Substitutions in a nanobody against a DUF2622 domain-containing protein

The target was the DUF2622 domain-containing protein from Devosia chinhatensis.

Target sequence: MHRHTVRIVLYEATMPDYLTLYAEAERLGFTDVIVADDGRLYKMPPGEYDIVSPLNAFAVRELAQMAASATGRNNAVLVTEAGIRTWFNLLPLN

Starting nanobody sequence: QVQLVESGGGLVQAGGTLKLSCAASGSISSFHWMAWYRQAPGKQRELVASITLDGSTYYADSVKGRFTISKDNAENTLYLRMNSLKPEDTAVYYCKARRIRRSLATDYWGQGTQVTVSS

The predicted pose of the binder on its target:
């Protein structure tokens, strides 16, 4: 199993476009939540997603491009296979 | 609806070893986080060890180096191997699993298994 952090940027986008992106990303297995080691949940920064799968970074990028393309907007996608992640002041979730 | 059932508890002498199992009625490959908690009489339930979907582990300081958490996705089972047991490890041990969908967490708990460590 691999963990990837994914950044998706939509250019000249409106709120409906971001809602479409979020719905498509979720359908493809992405989440907008990070799970801490102690089980606490935090909201990822806007436009950032988490995915845990057997896929490599190349395949994960293709999935993210599918989600972004569903909006019809010009976009950019960055995929990073995640090692140690740390954060400050992310929104806690229950 | 997923059910979690713990087993493997019992009475053991100090210094002994036990292996706890938590069998899930469904696939554990969908849980983002699984854990063992314990609750001694008169105390609050505390996190003992956890494992994420990608295999990262956490241990409470009181058990680090003595306990090992693991899971088997094919058998849908979470494990806790407890070595060098001490009387203070006496507690009911609970399995917990957490699934996340669209920023919502759903938690599942087992019924618990008793571990008693005699001196």
């Amino acid at each position: 199993m691999h963990r990837h952090t994914v950044r998706i940027v939509l250019y000249e986008a409106t709120m409906p476009d971001y809602l479409t992106l979020y719905a498509e990303a979720e359908r493809l297995g992405f989440t907008d939540v990070i799970v801490a080691d102690d089980g606490r949940l935090y909201k990822m920064p806007p436009g950032e997603y988490d995915i845990v799968s057997p896929l490599n970074a190349f395949a994960v990028r293709e999935l993210a491009q599918m989600a972004a393309s569903a909006t019809g907007r010009n976009n950019a996608v960055l995929v990073t296979e995640a090692g140690i992640r740390t954060w400050f002041n992310l929104l806690p979730l229950n | 609806q997923v059910q979690l059932v713990e087993s493997g508890g019992g009475l053991v002498q100090a210094g002994g070893t036990l292996k706890l199992s938590c069998a899930a009625s469904g696939s554990i490959s969908s849980f983002h986080w699984m854990a063992w908690y314990r609750q001694a009489p008169g105390k609050q339930r505390e996190l003992v060890a956890s494992i994420t979907l990608d295999g990262s582990t956490y241990y409470a300081d009181s058990v680090k180096g003595r306990f090992t958490i693991s899971k088997d996705n094919a058998e849908n089972t979470l494990y806790l191997r407890m070595n060098s047991l001490k009387p203070e490890d006496t507690a009911v041990y609970y399995c917990k699993a957490r699934r996340i969908r669209r920023s919502l967490a759903t938690d599942y708990w087992g019924q618990g298994t008793q571990v008693t460590v005699s001196s």

All structures and binding effects here were computed rather than measured, and experiments might show something different.

1. The first mutant carried A105T in the nanobody's CDR3 (residues are numbered sequentially along each chain). The alanine had only grazed target L41 and N94. The result was a large predicted loss, and the starting design remained the current lead. The mutant could not be placed reliably on the target, so no contacts were available to explain the loss.

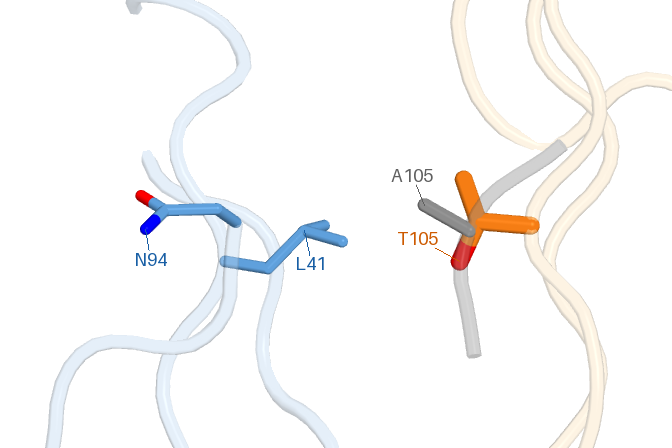
A105T beside target L41 and N94, with the old side chain gray, the new one orange and target residues blue. In every panel, a dashed line is a polar contact in that particular model; only those that persist from model to model count as bonds in the text.

2. R98I replaced a CDR3 arginine that hydrogen-bonded to the backbone of target G39 and lay against L41. It was computed to be favorable and was carried forward. Isoleucine rested on the same target residues, while binder W33 gained contact with target D37 and binder A105 with target L41. A compact nonpolar side chain probably suited this patch better than a long charged one.

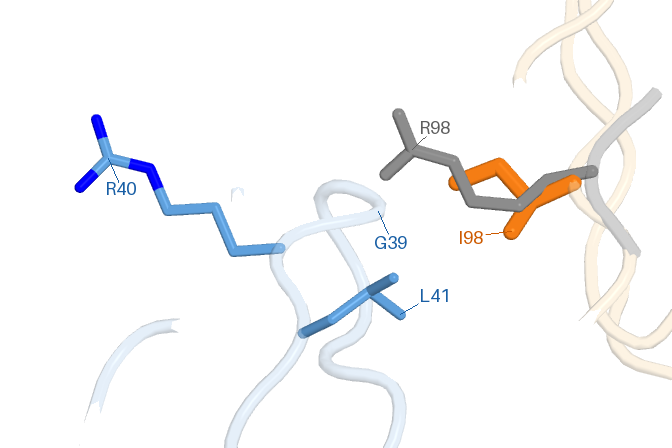
R98I with target G39, R40 and L41.

3. R102M changed a CDR3 arginine that touched target helix residue E26 and hydrogen-bonded to it through the binder backbone. A large predicted gain made this mutant the current lead. Methionine kept both interactions and also reached target Y22, A25, F30, T31, D32 and Y49. It appeared to fill a partly aromatic pocket that arginine had left unused.

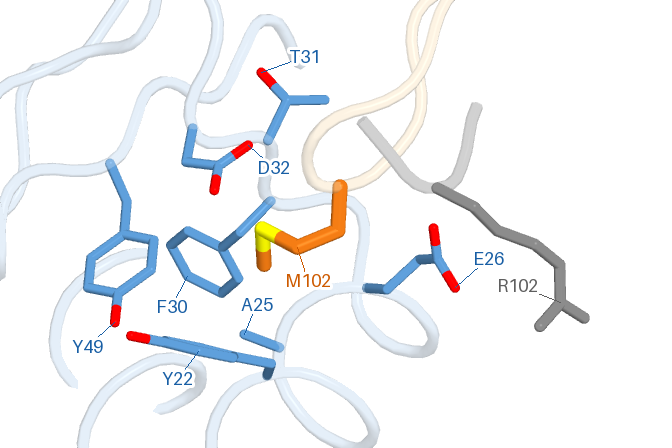
R102M with target Y22, E26, F30, D32 and Y49.

4. Y58S removed a CDR2 aromatic ring that leaned on target D37. The prediction was essentially unchanged, and the substitution was not adopted at this step. Serine still touched D37, which suggested that the ring was dispensable.

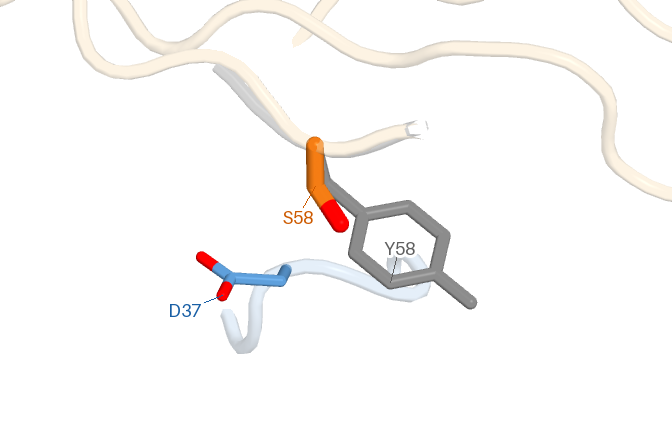
Y58S beside target D37.

5. M102N put an amide in place of the methionine lodged among target Y22, F30, Y49 and their neighbors. This mutant was far inferior to the current lead by the score. Asparagine retained only the backbone hydrogen bond to target E26, presumably because it was too short and polar to occupy the pocket.

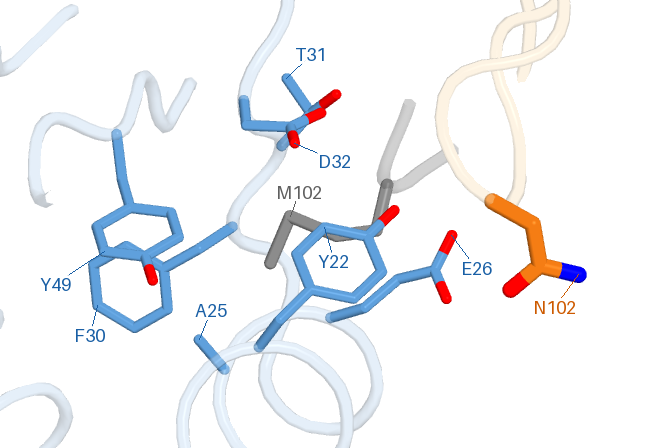
M102N with target Y22, E26, F30 and Y49.

6. L53Q+Y58S+M102L altered the CDR2 leucine touching target M1 and V52, the tyrosine on target D37 and the pocket methionine. The combination was expected to help, and all three substitutions entered the current lead. Binder Q53 kept target V52 but not M1, and binder S58 kept target D37. Binder L102 contacted target Y22, E26, D32 and Y49, and its backbone hydrogen-bonded to that of D32. This new bond may have contributed, but no single substitution could be credited.

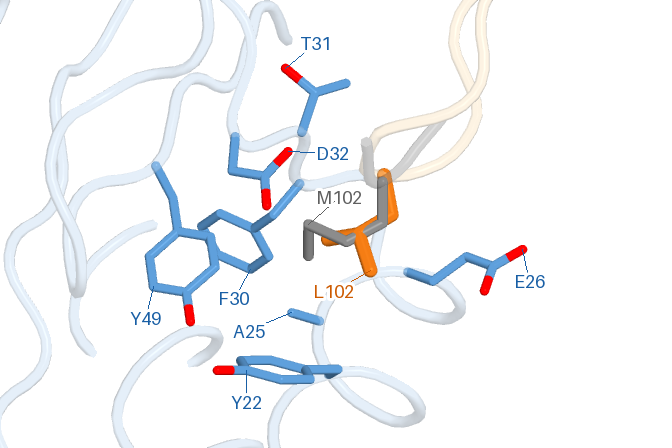
M102L with target Y22, E26, D32 and Y49.

7. W33S shrank the CDR1 tryptophan that covered target V35, D38 and G39 and hydrogen-bonded to the backbone of D37. It was computed to be unfavorable and was dropped. Serine lost the bond and only brushed V35 and G39. Binder S50, T52 and S58 gained contacts along that target loop, apparently without making up for the broad indole ring.

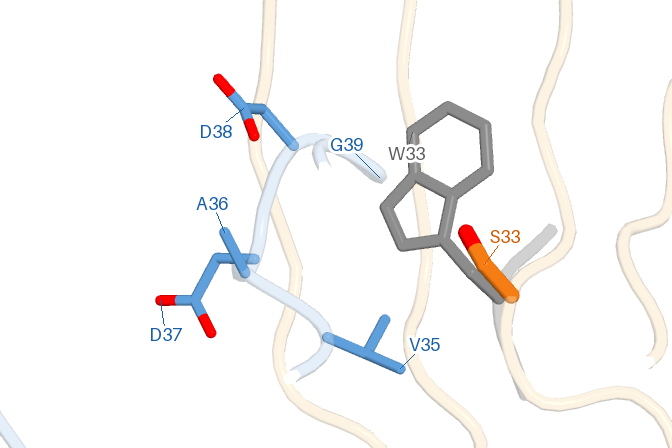
W33S with target residues V35 through G39.

8. I98F enlarged the CDR3 isoleucine, which in the current lead made only light contact with target G39 and L41. The substitution was expected to hurt badly, so isoleucine stayed. No reliable binding arrangement emerged. A rigid ring may have been harder to accommodate than either isoleucine or the flexible arginine.

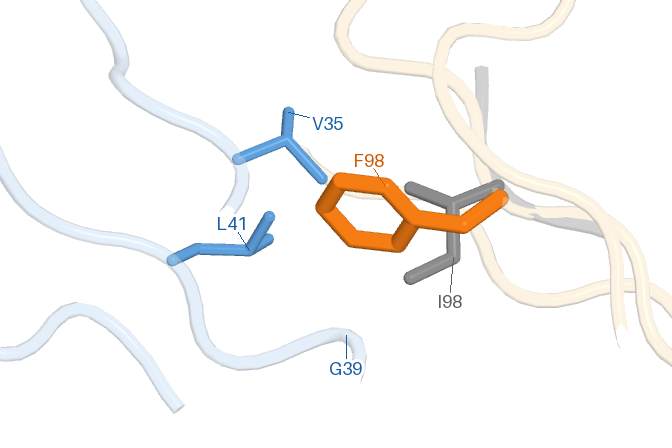
I98F laid onto the earlier design's pose, with target V35, G39 and L41.

9. S103A removed the hydroxyl of a CDR3 serine that hydrogen-bonded to target D32. A large predicted loss ruled it out. Alanine bonded to D32 through its backbone instead, and binder L102 lost its own backbone bond to that residue. The hydroxyl probably helped hold this stretch of CDR3 in register.

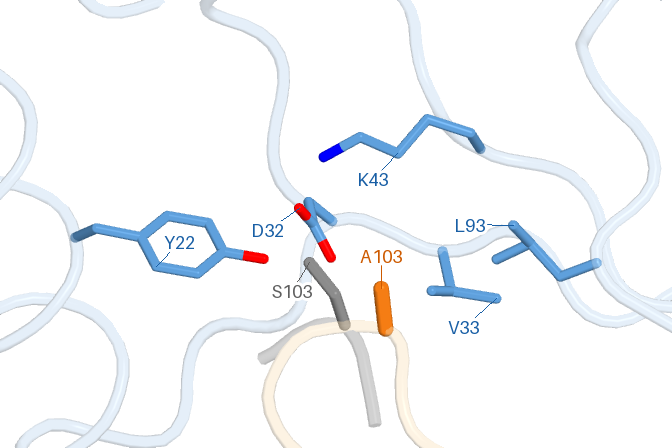
S103A with target Y22, D32, V33, K43 and L93.

10. L102T exchanged the leucine that sat against target Y22, E26, D32 and Y49. It was computed to be strongly unfavorable, and leucine was retained. Threonine engaged only E26, by contact and a backbone hydrogen bond. Like asparagine, it seemed to lack the nonpolar reach that the pocket required.

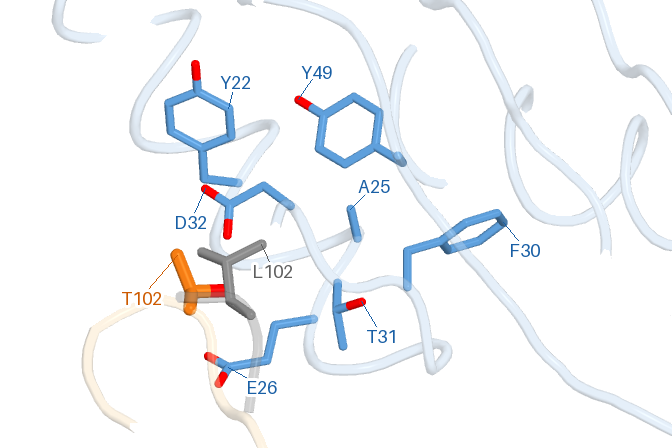
L102T with target Y22, E26, D32 and Y49.

11. A105Y placed a large ring where the CDR3 alanine skimmed target L41. The mutant was about level by the score, and the current lead stood. Tyrosine touched target L41, L93 and N94 and hydrogen-bonded to the L93 backbone, so added contacts did not guarantee a predicted gain. They also left unexplained why tyrosine was tolerated when threonine was not.

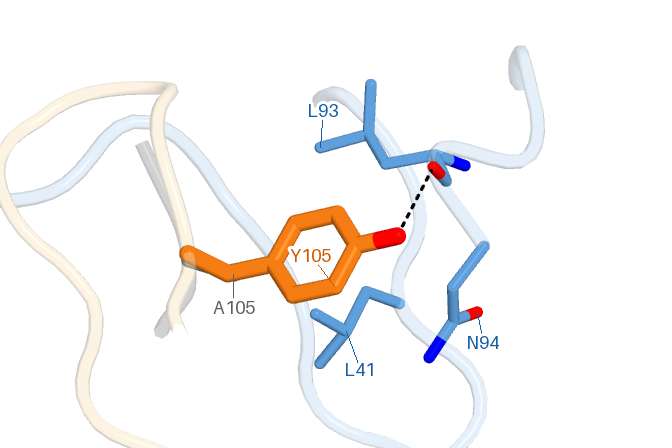
A105Y with target L41, L93 and N94.

12. Q53V+S56Y+I98F changed the glutamine on target V52, a CDR2 serine grazing target D37 and the isoleucine near target G39 and L41. The set brought a large predicted loss and was discarded. The complex could not be modelled with confidence. I98F had done the same alone and was a plausible cause, leaving the effects of the other two unknown.

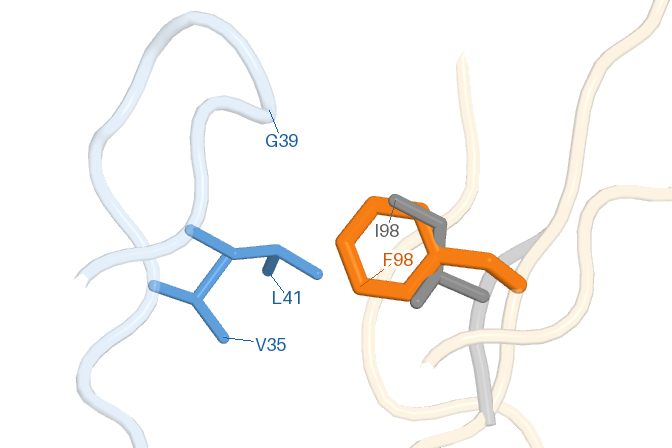
I98F from the triple mutant, with target V35, G39 and L41.

13. L102F introduced an aromatic ring where leucine met target Y22, E26, D32 and Y49. It was inferior by the score and was not kept. Phenylalanine reached target A25, F30 and T31 as well, and its backbone bonded to E26 rather than D32. Methionine had made the same contacts, so these alone did not explain the result; the stiffer ring may have fitted less comfortably.

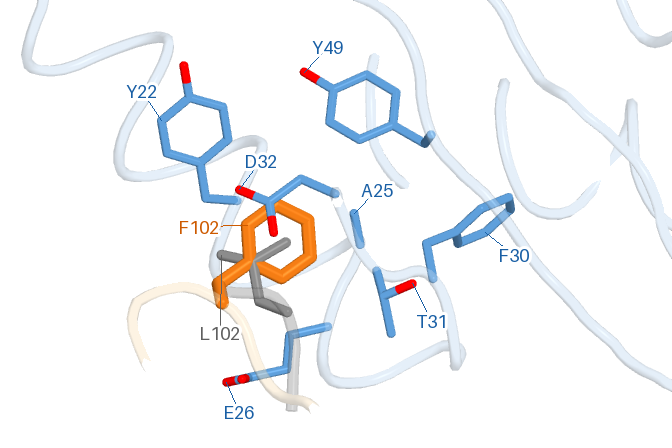
L102F with target Y22, A25, E26, F30, T31, D32 and Y49.

14. Q53G+S58R+L102R replaced the residues touching target V52, D37 and the pocket, respectively. The mutant was computed to be highly unfavorable and was set aside. Binder G53 made only faint contact with target M1 and V52, while binder R58 still met target D37. Binder R102 formed a salt bridge with target E26 but gave up the rest of the pocket. That was a likely cost, given the earlier R102M result, although it was not isolated here.

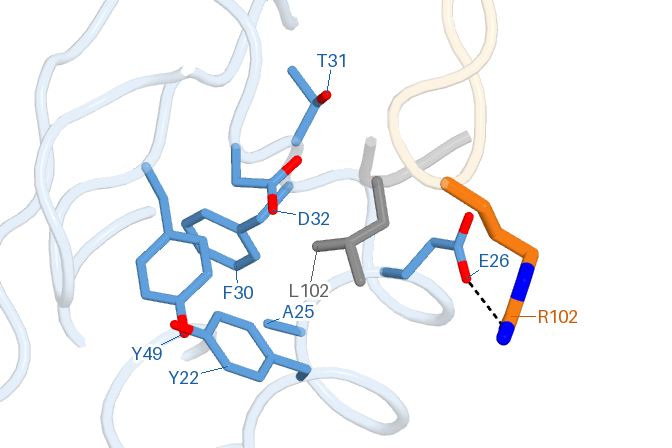
L102R with target Y22, E26, D32 and Y49.

15. D54Y replaced a CDR2 aspartate that formed a salt bridge with target R3 and touched V52. The predicted loss was large, and aspartate stayed. Tyrosine lay against target M1, H2 and R3, but those neutral contacts apparently could not replace the charge pair.

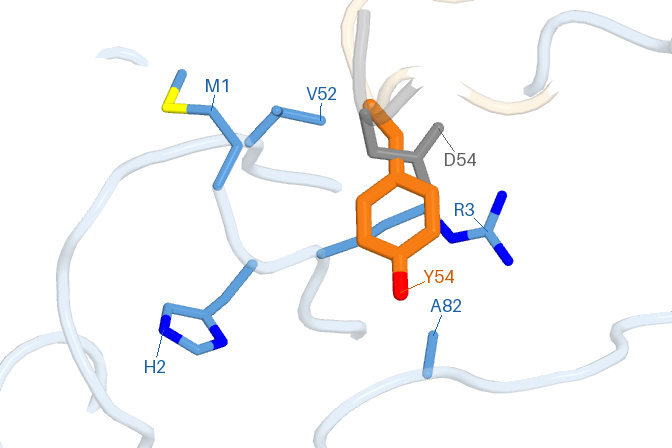
D54Y with target M1, H2, R3 and V52.

16. W33F+Q53G+L102R changed the tryptophan over target V35, D38 and G39, the glutamine on target V52 and the pocket leucine. Together they were expected to hurt severely, and none was kept. No dependable placement was found. Phenylalanine lacks the indole hydrogen-bond donor and arginine had missed the pocket before, so two anchors may have been disturbed at once.

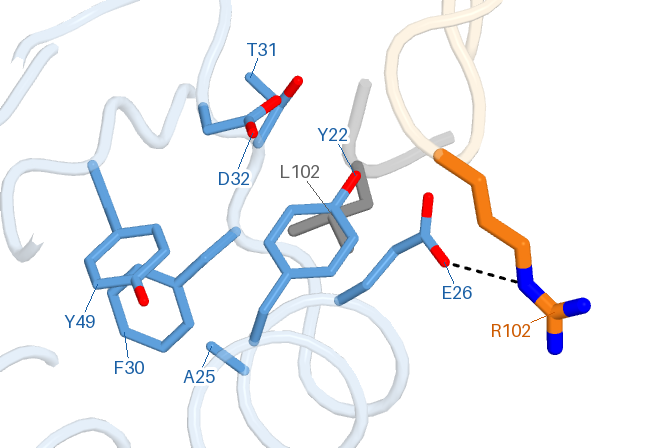
L102R from this combination, with target Y22, E26, F30 and Y49.

17. I98S put a small polar residue where isoleucine lightly met target G39 and L41. It was far inferior by the score, leaving the current lead in place. The mutant had no well-defined position on the target. Since isoleucine's direct contacts were slight, its nonpolar bulk may instead have supported the shape of CDR3, as arginine's long stem could also have done.

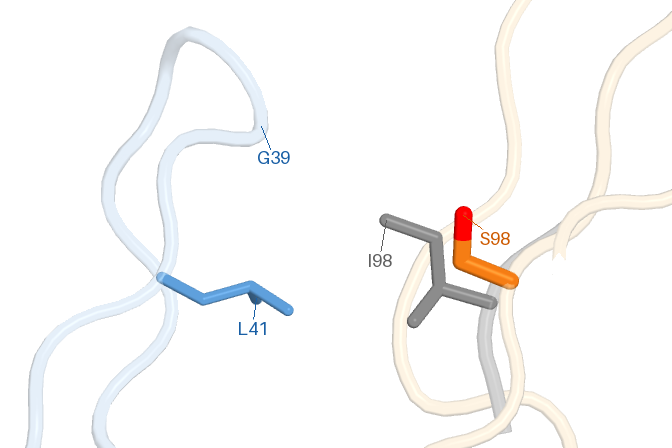
I98S beside target G39 and L41.

18. T52K+D54Y+L102P altered a CDR2 threonine at the edge of target R3 and D37, the aspartate paired with R3 and the pocket leucine. The outcome was a large predicted loss, and the set was rejected. Binder K52 gained a salt bridge with target D37 and a hydrogen bond to the V35 backbone, but brought its positive charge near R3. Binder Y54 hydrogen-bonded to target R3 without pairing charges. Binder P102 touched only target E26, and binder S103 lost its bond to target D32. Any of these disruptions could have outweighed the new bonds.

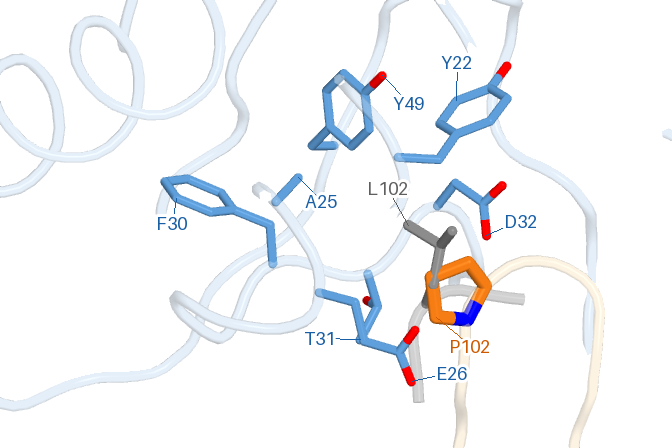
L102P with target Y22, E26, D32 and Y49.

19. S103G removed the side chain of the serine bonded to target D32. It was computed to be strongly unfavorable, and serine was kept. Glycine only grazed target D32, V33 and L93, while binder L102 lost its hold on D32 and binder I100 lost target T31. As with alanine, the effect spread to neighboring positions, supporting an organizing role for the hydroxyl.

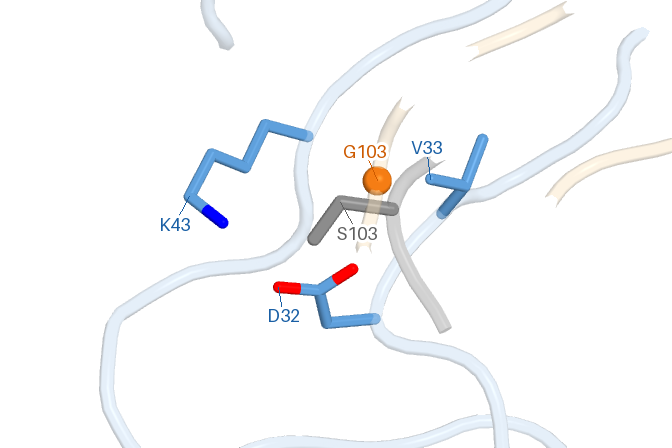
S103G with target D32, V33 and K43.

The best design overall was mutant 6, which carried L53Q+Y58S+R98I+R102L relative to the start. It was far superior to the starting nanobody by the score, and its interface was predicted with confidence.

Final sequence: QVQLVESGGGLVQAGGTLKLSCAASGSISSFHWMAWYRQAPGKQRELVASITQDGSTSYADSVKGRFTISKDNAENTLYLRMNSLKPEDTAVYYCKAIRIRLSLATDYWGQGTQVTVSS

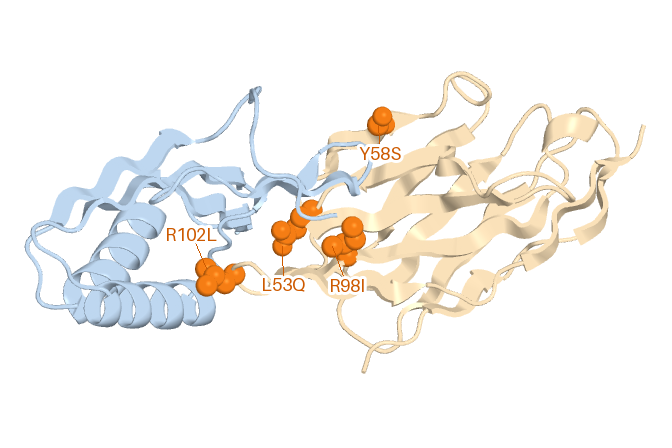
The final complex, with the target pale blue, the binder pale orange and side chains that differ from the start as orange spheres.

Against this target, the predictions favored leucine or methionine at binder position 102, reaching the pocket around target Y22 and Y49, with serine at 103 to hydrogen-bond to target D32. They also favored a medium-sized aliphatic residue, isoleucine, at 98, tryptophan at 33 over the target's V35 to G39 segment, and aspartate at 54 opposite target R3. Binder position 58 accepted tyrosine or serine, and 105 accepted alanine or tyrosine but not threonine. The predictions argued against short polar, charged or aromatic residues at 102, against phenylalanine or serine at 98, and against giving up the indole at 33, the negative charge at 54 or the hydroxyl at 103.